The target is an HTH cro/C1-type domain-containing protein.

Target sequence: MAPLDDHDPLLRNKSGTARDRDPAEPVEELEIEAAIGHNVRLLRLQQGLTVAETAARIGISKAMMSKIENAQTSCSLSTLALLAKGFDVPVTSLFRGADVERPAAFVKAGTGAAIVRNGTREGHEYQLLGSLRGEHKRLECLHVTLSEKSQTYPLFQHPGTEFIYMLEGVMDYSHSRSVYRLHPGDSLQIDGEGAHGPIDLVSLPIRFLSVIAFPDSQV

Starting binder sequence: MERPIMRMEKDGFLYITIDGREYKSYNPVNSKSEMIRLFDEFPEEYEKAKKKGLVDKFVHPDFTLIKR

Here is the predicted structure of the unmutated complex.
């Protein structure tokens, strides 16, 4: 129960940040820091404490306490643990309301964006099934229809993992040095770096789902 | 006729190997849908030039020859 010494290294403000909120900053980052400060302030007021009293109870400096409440610093995990212990709440309480609505992409059946077809590759239709923006993992989803035998089926190679789920028809699908005959309900997951693609359309029409998970971008 | 191979490399650029020649896209891409779109346009134009005996003069707005 003894008060912590002001010279305790654990009580030092770890923020040397002179950075105030920049209007160009992502809203998500600002909301997390503001939510922590807001919840800390609410807990302090609910317990009838001043900033100074709270700082002493928790074992941090008054300056640090003030910066936390005003979202002027990023809390370390150690500081969050001290706050939660001092208020006698789960650490997760400090994040209440910090979540933003999580994005989704809905595409109604038959409304996926079509890739414009050109030239002599008749009967090949590709529909984009949407994607998420920003820092989400890159996942590309295609609905593919092959309704006529074509003169040429390209082979593809790309980074990432591709998942193929057969919906209709029968086709031979090449990957690397192997060939797979796919029937409805069959699935194939491949390393996209192996040359791959349909090589024989055995029973038309062919429909399948193609999902590509690209690796994270490099700088 | 040899089956063309469309490659997206780690640099983000597209490469097409056809008849032992290699072409590279002027711009990077980062999606398979763009690979599919660009591939649909390239092989048809290449085959037209080949049938006319003009492969040596073939030029495409999105690709440049980097290996003969």
């Amino acid at each position: 129960m003894a008060p912590l010494d002001d010279h305790d290294p654990l009580l030092r403000n770890k923020s040397g940040t002179a950075r105030d909120r920049d209007p160009a900053e992502p809203v998500e980052e600002l909301e997390i820091e503001a939510a922590i400060g807001h919840n800390v302030r609410l807990l302090r007021l609910q317990q009838g404490l001043t900033v100074a009293e709270t700082a002493a109870r928790i074992g941090i400096s008054k300056a640090m306490m003030s910066k936390i409440e005003n979202a002027q610093t990023s809390c370390s995990l150690s500081t969050l643990a001290l706050l939660a212990k001092g208020f006698d709440v789960p650490v997760t309480s400090l994040f209440r309301g910090a979540d933003v609505e999580r994005p989704a992409a809905f595409v109604k059946a038959g409304t996926g964006a079509a890739i414009v077809r050109n030239g002599t590759r008749e009967g090949h239709e590709y529909q984009l099934l949407g994607s998420l923006r920003g820092e989400h993992k890159r996942l590309e989803c295609l609905h593919v229809t092959l309704s006529e035998k074509s003169q040429t089926y390209p082979l593809f190679q790309h980074p990432g993992t591709e998942f193929i789920y057969m919906l209709e028809g029968v086709m031979d699908y090449s990957h690397s040095r192997s060939v797979y005959r796919l029937h409805p309900g069959d699935s194939l997951q491949i390393d996209g770096e192996g040359a791959h693609g349909p090589i024989d359309l055995v029973s038309l029409p062919i429909r399948f789902l193609s999902v590509i998970a690209f690796p994270d971008s490099q700088v | 006729m040899e089956r063309p191979i469309m490659r997206m490399e780690k640099d983000g650029f597209l490469y097409i190997t056809i008849d032992g020649r290699e072409y590279k896209s002027y711009n990077p891409v980062n999606s398979k849908s763009e690979m599919i779109r660009l591939f649909d346009e390239f092989p048809e134009e290449y085959e037209k030039a080949k049938k006319k005996g003009l492969v040596d003069k073939f030029v495409h707005p999105d690709f440049t020859l980097i290996k003969r």

Every structure and binding outcome here is a computed prediction, and nothing has been measured.

The binder's R3 hydrogen-bonds to the target backbone at Y153 and P198 and rests against Y153, L155 and I199, while its loop residue S31 only grazes the target. Can you tell me, please, whether binding gets worse or better with R3Q and S31G?

Better, the prediction says, and this variant becomes the current lead. Q3 keeps just the Y153 backbone bond and the L155 contact, and G31 stays at the margin. These contacts do not explain the gain.

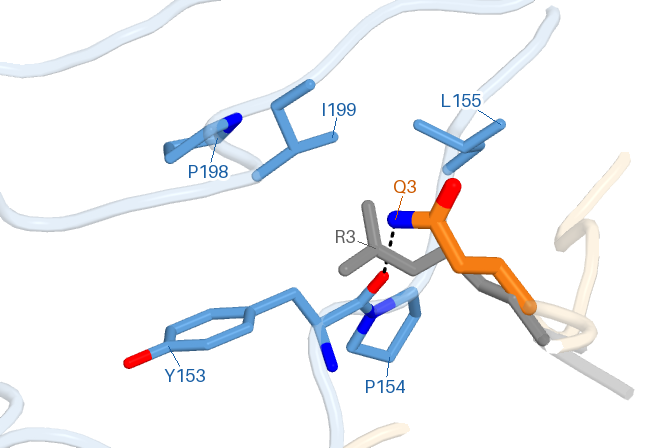
R3Q is shown near target Y153, L155, P198 and I199, with the old side chain gray, the new one orange and target residues blue. Here and below, any dashes link polar atoms that lie close in one sampled model; only those that persist from model to model count as bonds in the text.

The binder's P4 touches target T152 and pairs backbones with L155. Its strand residue M8 pairs with target Q157 and lies against H158, P159 and F214. Would P4I with M8Q tighten or loosen the grip?

Loosen it greatly, in the model, so neither swap is kept. The binder can no longer be placed reliably. Losing proline's rigidity or methionine's nonpolar surface might matter, but this variant cannot separate them.

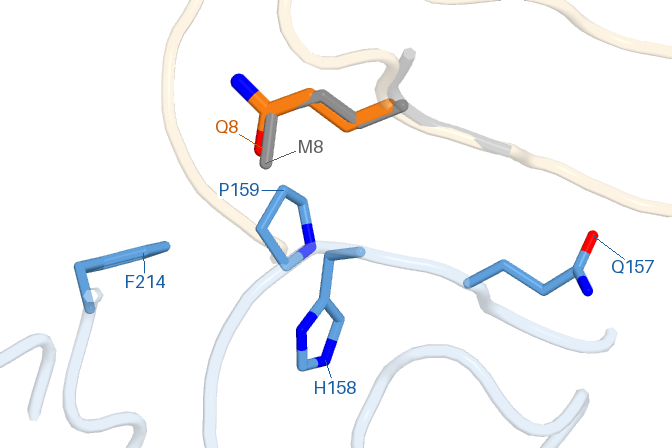
M8Q is shown with target Q157, H158, P159 and F214.

The binder's loop residue N30 has no lasting contact, while in its helix D40 meets target T120 and P43 brushes T152. I'd be much obliged if you could tell me whether N30E, D40F and P43F improve affinity.

Yes, predicted affinity improves, and all three swaps enter the current lead. E30 forms a salt bridge with target K137, F40 settles among V116, H124, Y126 and P154, and F43 rests on T152. That largely nonpolar, ring-rich patch plausibly suits phenylalanine better than aspartate, though any of the swaps may contribute.

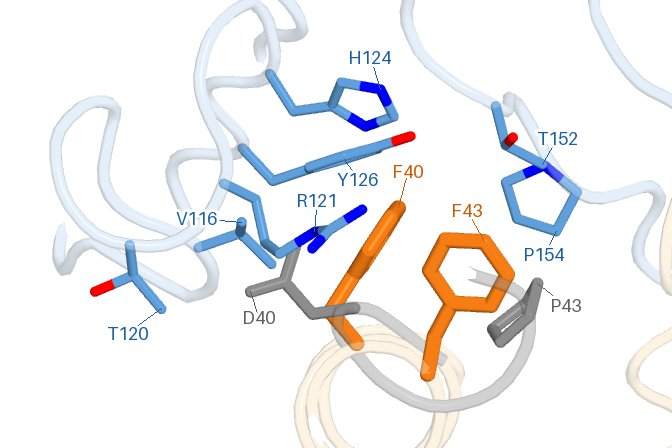
D40F and P43F are shown with target V116, H124, Y126, T152 and P154.

The binder's M6 pairs with the target backbone at L155 and Q157 and touches F156. Its I36 contacts target I115, Y126 and F156, and its F40 occupies the patch around H124. Can a variant with M6Q, I36F and F40W out-bind the current lead?

No, it is predicted to fall far short and is dropped. No dependable bound arrangement emerges. Larger rings may crowd the helix face, and glutamine may suit F156 poorly, but both ideas are conjecture.

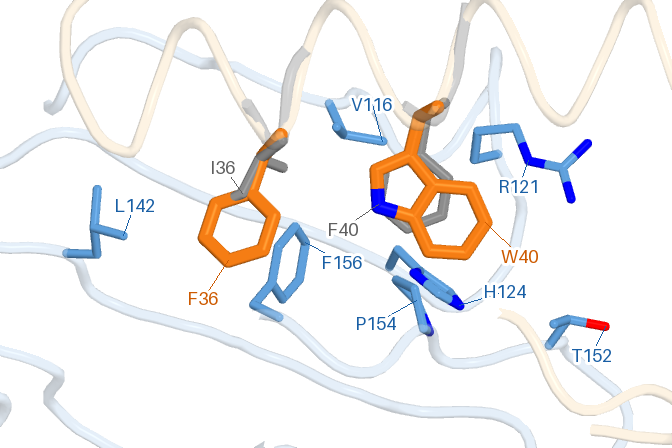
F40W and I36F are overlaid on the earlier design's pose, near target V116, H124, L142, P154 and F156.

The binder's P4 sits by target T152 and L155, its R7 leans on Q157, and its F40 contacts V116, H124, Y126 and P154. What do P4I, R7T and F40Q do to affinity?

They lower the computed affinity sharply, and the current lead stands. I4 keeps the L155 backbone bond and adds P154, while T7 hydrogen-bonds to Q157. Q40, however, reaches only V116, and the binder's Q3, K32 and M35 each lose an interaction. Uncovering the aromatic patch is a plausible cause, though not an isolated one.

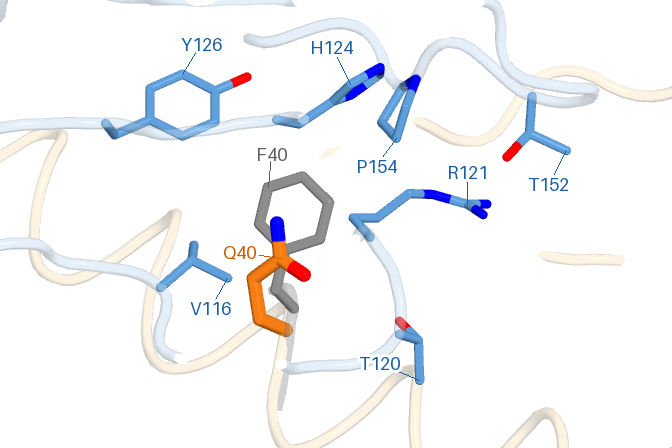
F40Q is shown with target V116, H124, Y126 and P154.

The binder's I5 skims target L155 and Q157, its M8 pairs with Q157 and contacts H158 and P159, and its G31 grazes E140 and F214. How does a variant with I5W, M8Q and G31S stack up against the current lead?

Roughly level in predicted binding, so it is not adopted. W5 lies against L155 and Q157 and hydrogen-bonds to the latter, Q8 preserves methionine's contacts, and S31 remains peripheral. Backbone pairing may matter more than side-chain identity at position 8, although gains and losses could also be cancelling.

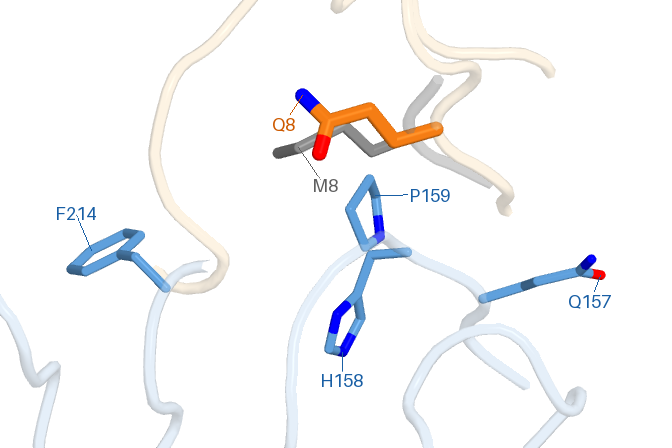
M8Q appears beside target Q157, H158, P159 and F214.

The binder's helix residue K32 forms a salt bridge with target E162, hydrogen-bonds to H158 and H196, lies along F156 and I212, and bonds through its backbone to E140. Its Q3 bonds to the target backbone at Y153 and P198, and its F40 covers the aromatic patch. Can you tell me, please, whether binding gets worse or better with Q3R, K32F and F40D?

Much worse, by prediction, and the swaps are discarded. R3 adds contact with I199, but D40 holds nothing steadily. F32 finds nonpolar neighbors, including L142, yet cannot make lysine's salt bridge or side-chain hydrogen bonds. Losses at both helix positions probably contribute.

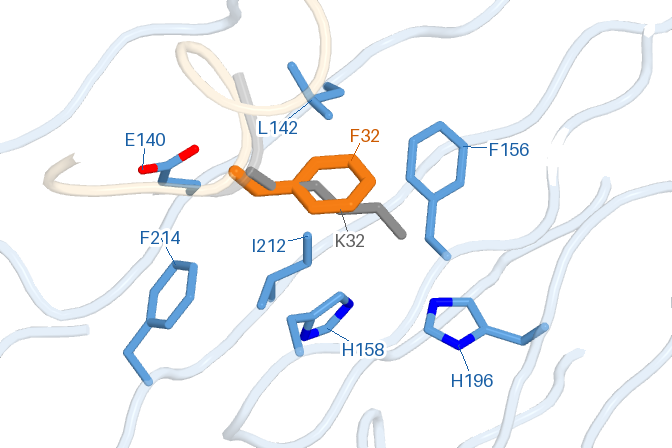
K32F is shown with target E140, L142, F156, H158, H196 and I212.

On the binder's strand, M8 meets target Q157, H158 and P159, and E9 just reaches P159. The binder's K32 engages the polar site formed by target H158, E162 and H196. Would M8Y, E9W and K32F tighten or loosen the grip?

They are expected to loosen it considerably, leaving the current lead in place. The binder shifts, Y8 keeps only the Q157 backbone pairing, and W9 hardly engages. F32 touches E140, L142, H158 and I212 without any of lysine's polar bonds. That loss is a likely factor, perhaps compounded by the bulkier strand.

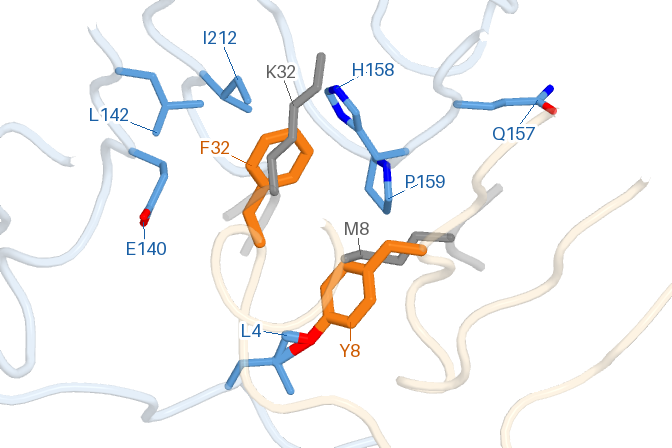
K32F and M8Y are shown with target E140, L142, Q157, H158, P159 and I212.

The binder's K32 pairs its charge with target E162, and its F40 lies against V116, H124, Y126 and P154. Could you kindly tell me whether K32M and F40E improve affinity?

No, modelled affinity drops, and neither is retained. M32 keeps the backbone bond to E140 and fits against F156, H158, I212 and F214, while E40 trades the aromatic patch for a salt bridge with R121. Methionine resembles lysine in shape but lacks its charged tip, and the new salt bridge apparently cannot offset the combined losses.

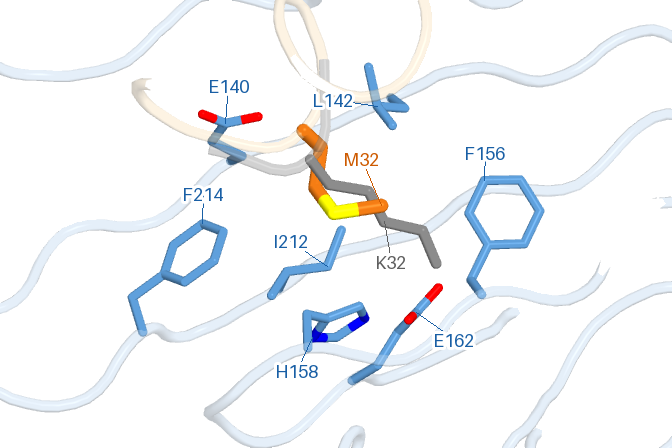
K32M is shown with target E140, F156, H158, E162, I212 and F214.

The binder's E9 has only glancing contact with target P159, whereas its K32 bonds to H158, E162 and H196. Can a variant with E9T and K32L out-bind the current lead?

No, its predicted binding falls far short, so it is set aside. T9 is as peripheral as glutamate was. L32 keeps the E140 backbone bond and touches H158 and I212, but the side-chain bonds vanish, and the binder's F40 loses target H124. With so little changing at position 9, removing lysine is the likelier cause.

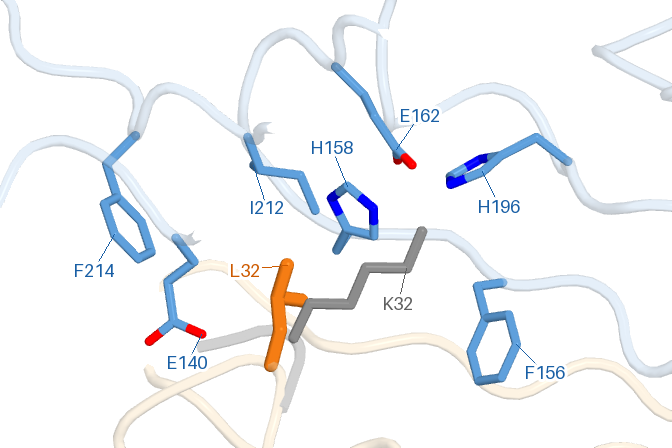
K32L is shown with target E140, H158, E162, H196 and I212.

The binder's P4 contacts target T152 and pairs with L155, its I5 brushes L155 and Q157, and its K10 skims P159. What do P4R, I5R and K10I do to affinity?

They lower it steeply in the prediction, and the current lead is unchanged. The binder moves, and none of the new residues holds a stable target contact. Adjacent arginines may disturb the start of the paired strand, though K10I cannot be excluded.

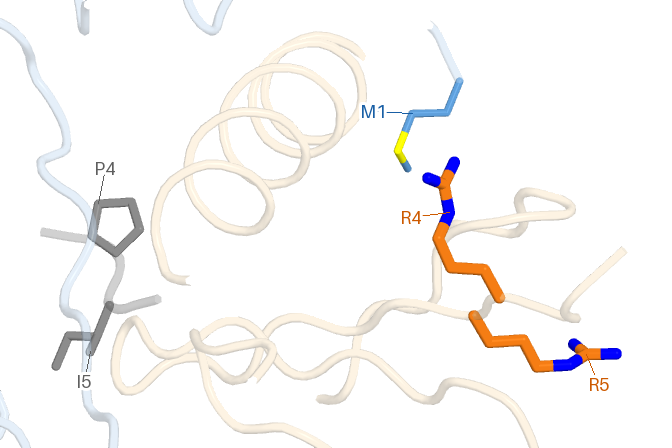
P4R and I5R are shown near target M1, with the old binder superimposed on the new pose.

The binder's M6 pairs with target L155 and Q157 and touches F156. Its S33 sits against target I115 and hydrogen-bonds to E140 through both backbone and side chain. How does a variant with M6S and S33Y stack up against the current lead?

Far behind it in computed binding, and it goes no further. The model finds no trustworthy placement, so there are no contacts to compare. Serine may offer F156 too little nonpolar surface, or tyrosine may be too large beside E140.

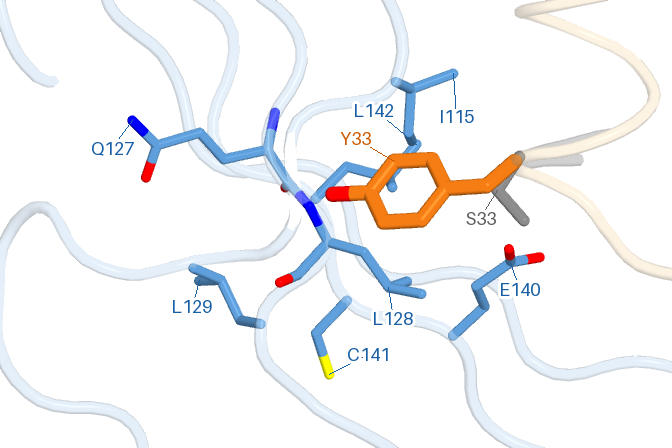
S33Y is overlaid on the earlier design's pose, near target I115, L128, E140 and L142.

The binder's M6 lies against target F156 within the paired strand, while its helix residue K47-to-be, E47, has no regular partner. Can you tell me, please, whether binding gets worse or better with M6V and E47K?

Better, according to the model, making this the current lead. V6 preserves the backbone pairing and F156 contact, and K47 forms a salt bridge with target E122, although the binder's E44 now lies near that same negative charge. Valine's preference for strands and the new charge pair could each help.

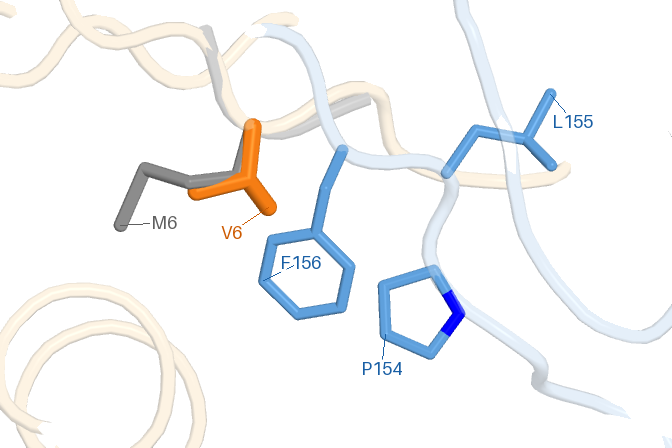
M6V is shown with target P154, L155 and F156.

The binder's V6 and K32 both touch target F156, with V6 pairing to L155 and Q157 and K32 bonding into the E162 site. Would V6W with K32N tighten or loosen the grip?

Loosen it markedly, the prediction says, so both are dropped. W6 keeps the pairing and adds P154, but N32 no longer reaches H158, E162 or H196. The binder's M35 and I36 also lose target F156, and its F39 loses P154. Asparagine's short, neutral side chain and tryptophan's bulk may both unsettle the helix.

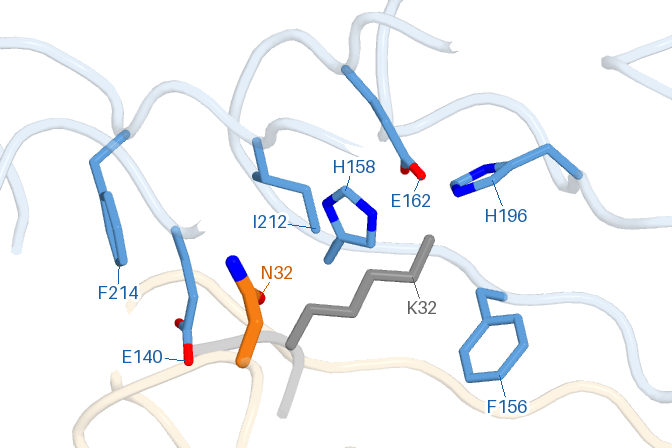
K32N is shown with target E140, F156, H158, E162 and H196.

The binder's V6 lies along target L155, F156 and Q157, and its K32 bonds to H158, E162 and H196. I'd be much obliged if you could tell me whether V6M and K32F improve affinity.

No, predicted affinity drops, and the current lead stays. M6 makes the same contacts as valine. F32 touches E140, H158, I212 and F214 but lacks lysine's side-chain bonds, and the binder's K47 loses its salt bridge to target E122. Losing K32 again seems the likeliest reason, though the return to methionine may contribute.

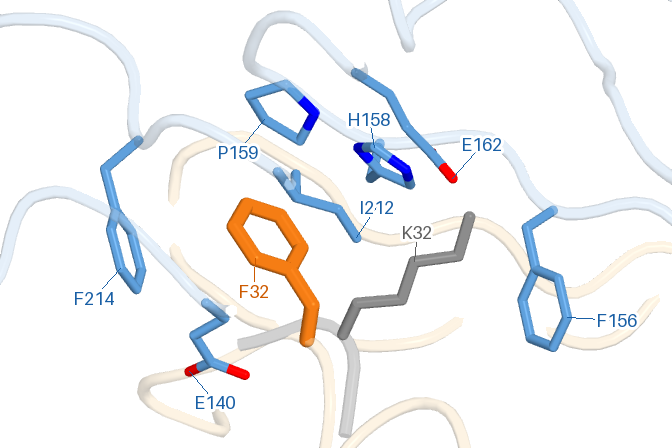
K32F is shown with target E140, H158, E162, I212 and F214.

The best design overall carries R3Q, M6V, N30E, S31G, D40F, P43F and E47K. It is predicted to bind far better than the starting binder, with a confidently modelled interface.

Final binder sequence: MEQPIVRMEKDGFLYITIDGREYKSYNPVEGKSEMIRLFFEFFEEYKKAKKKGLVDKFVHPDFTLIKR

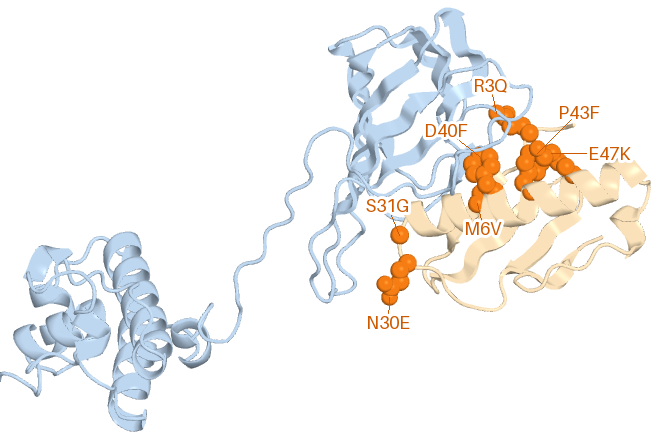
The final complex has the target in pale blue, the binder in pale orange, and side chains that differ from the start as orange spheres.

What does this target want from a binder? The predictions favor backbone pairing of binder P4, V6 and M8 with target L155 and Q157, with a modest nonpolar side chain at position 6 against F156. On the binder's helix they favor lysine at 32, reaching target H158, E162 and H196. Every variant replacing it fares worse, though always alongside other swaps.

They also favor keeping the binder's small, polar S33 beside target E140, its nonpolar M35 and I36 against F156, and phenylalanine at 40 over V116, H124, Y126 and P154. Binder F43 by target T152 and binder K47 by target E122 each accompany a gain, without separate proof of their value. The predictions weigh against polar residues at 40, and more tentatively against replacing P4 or adding bulk at 33, 36 and 40.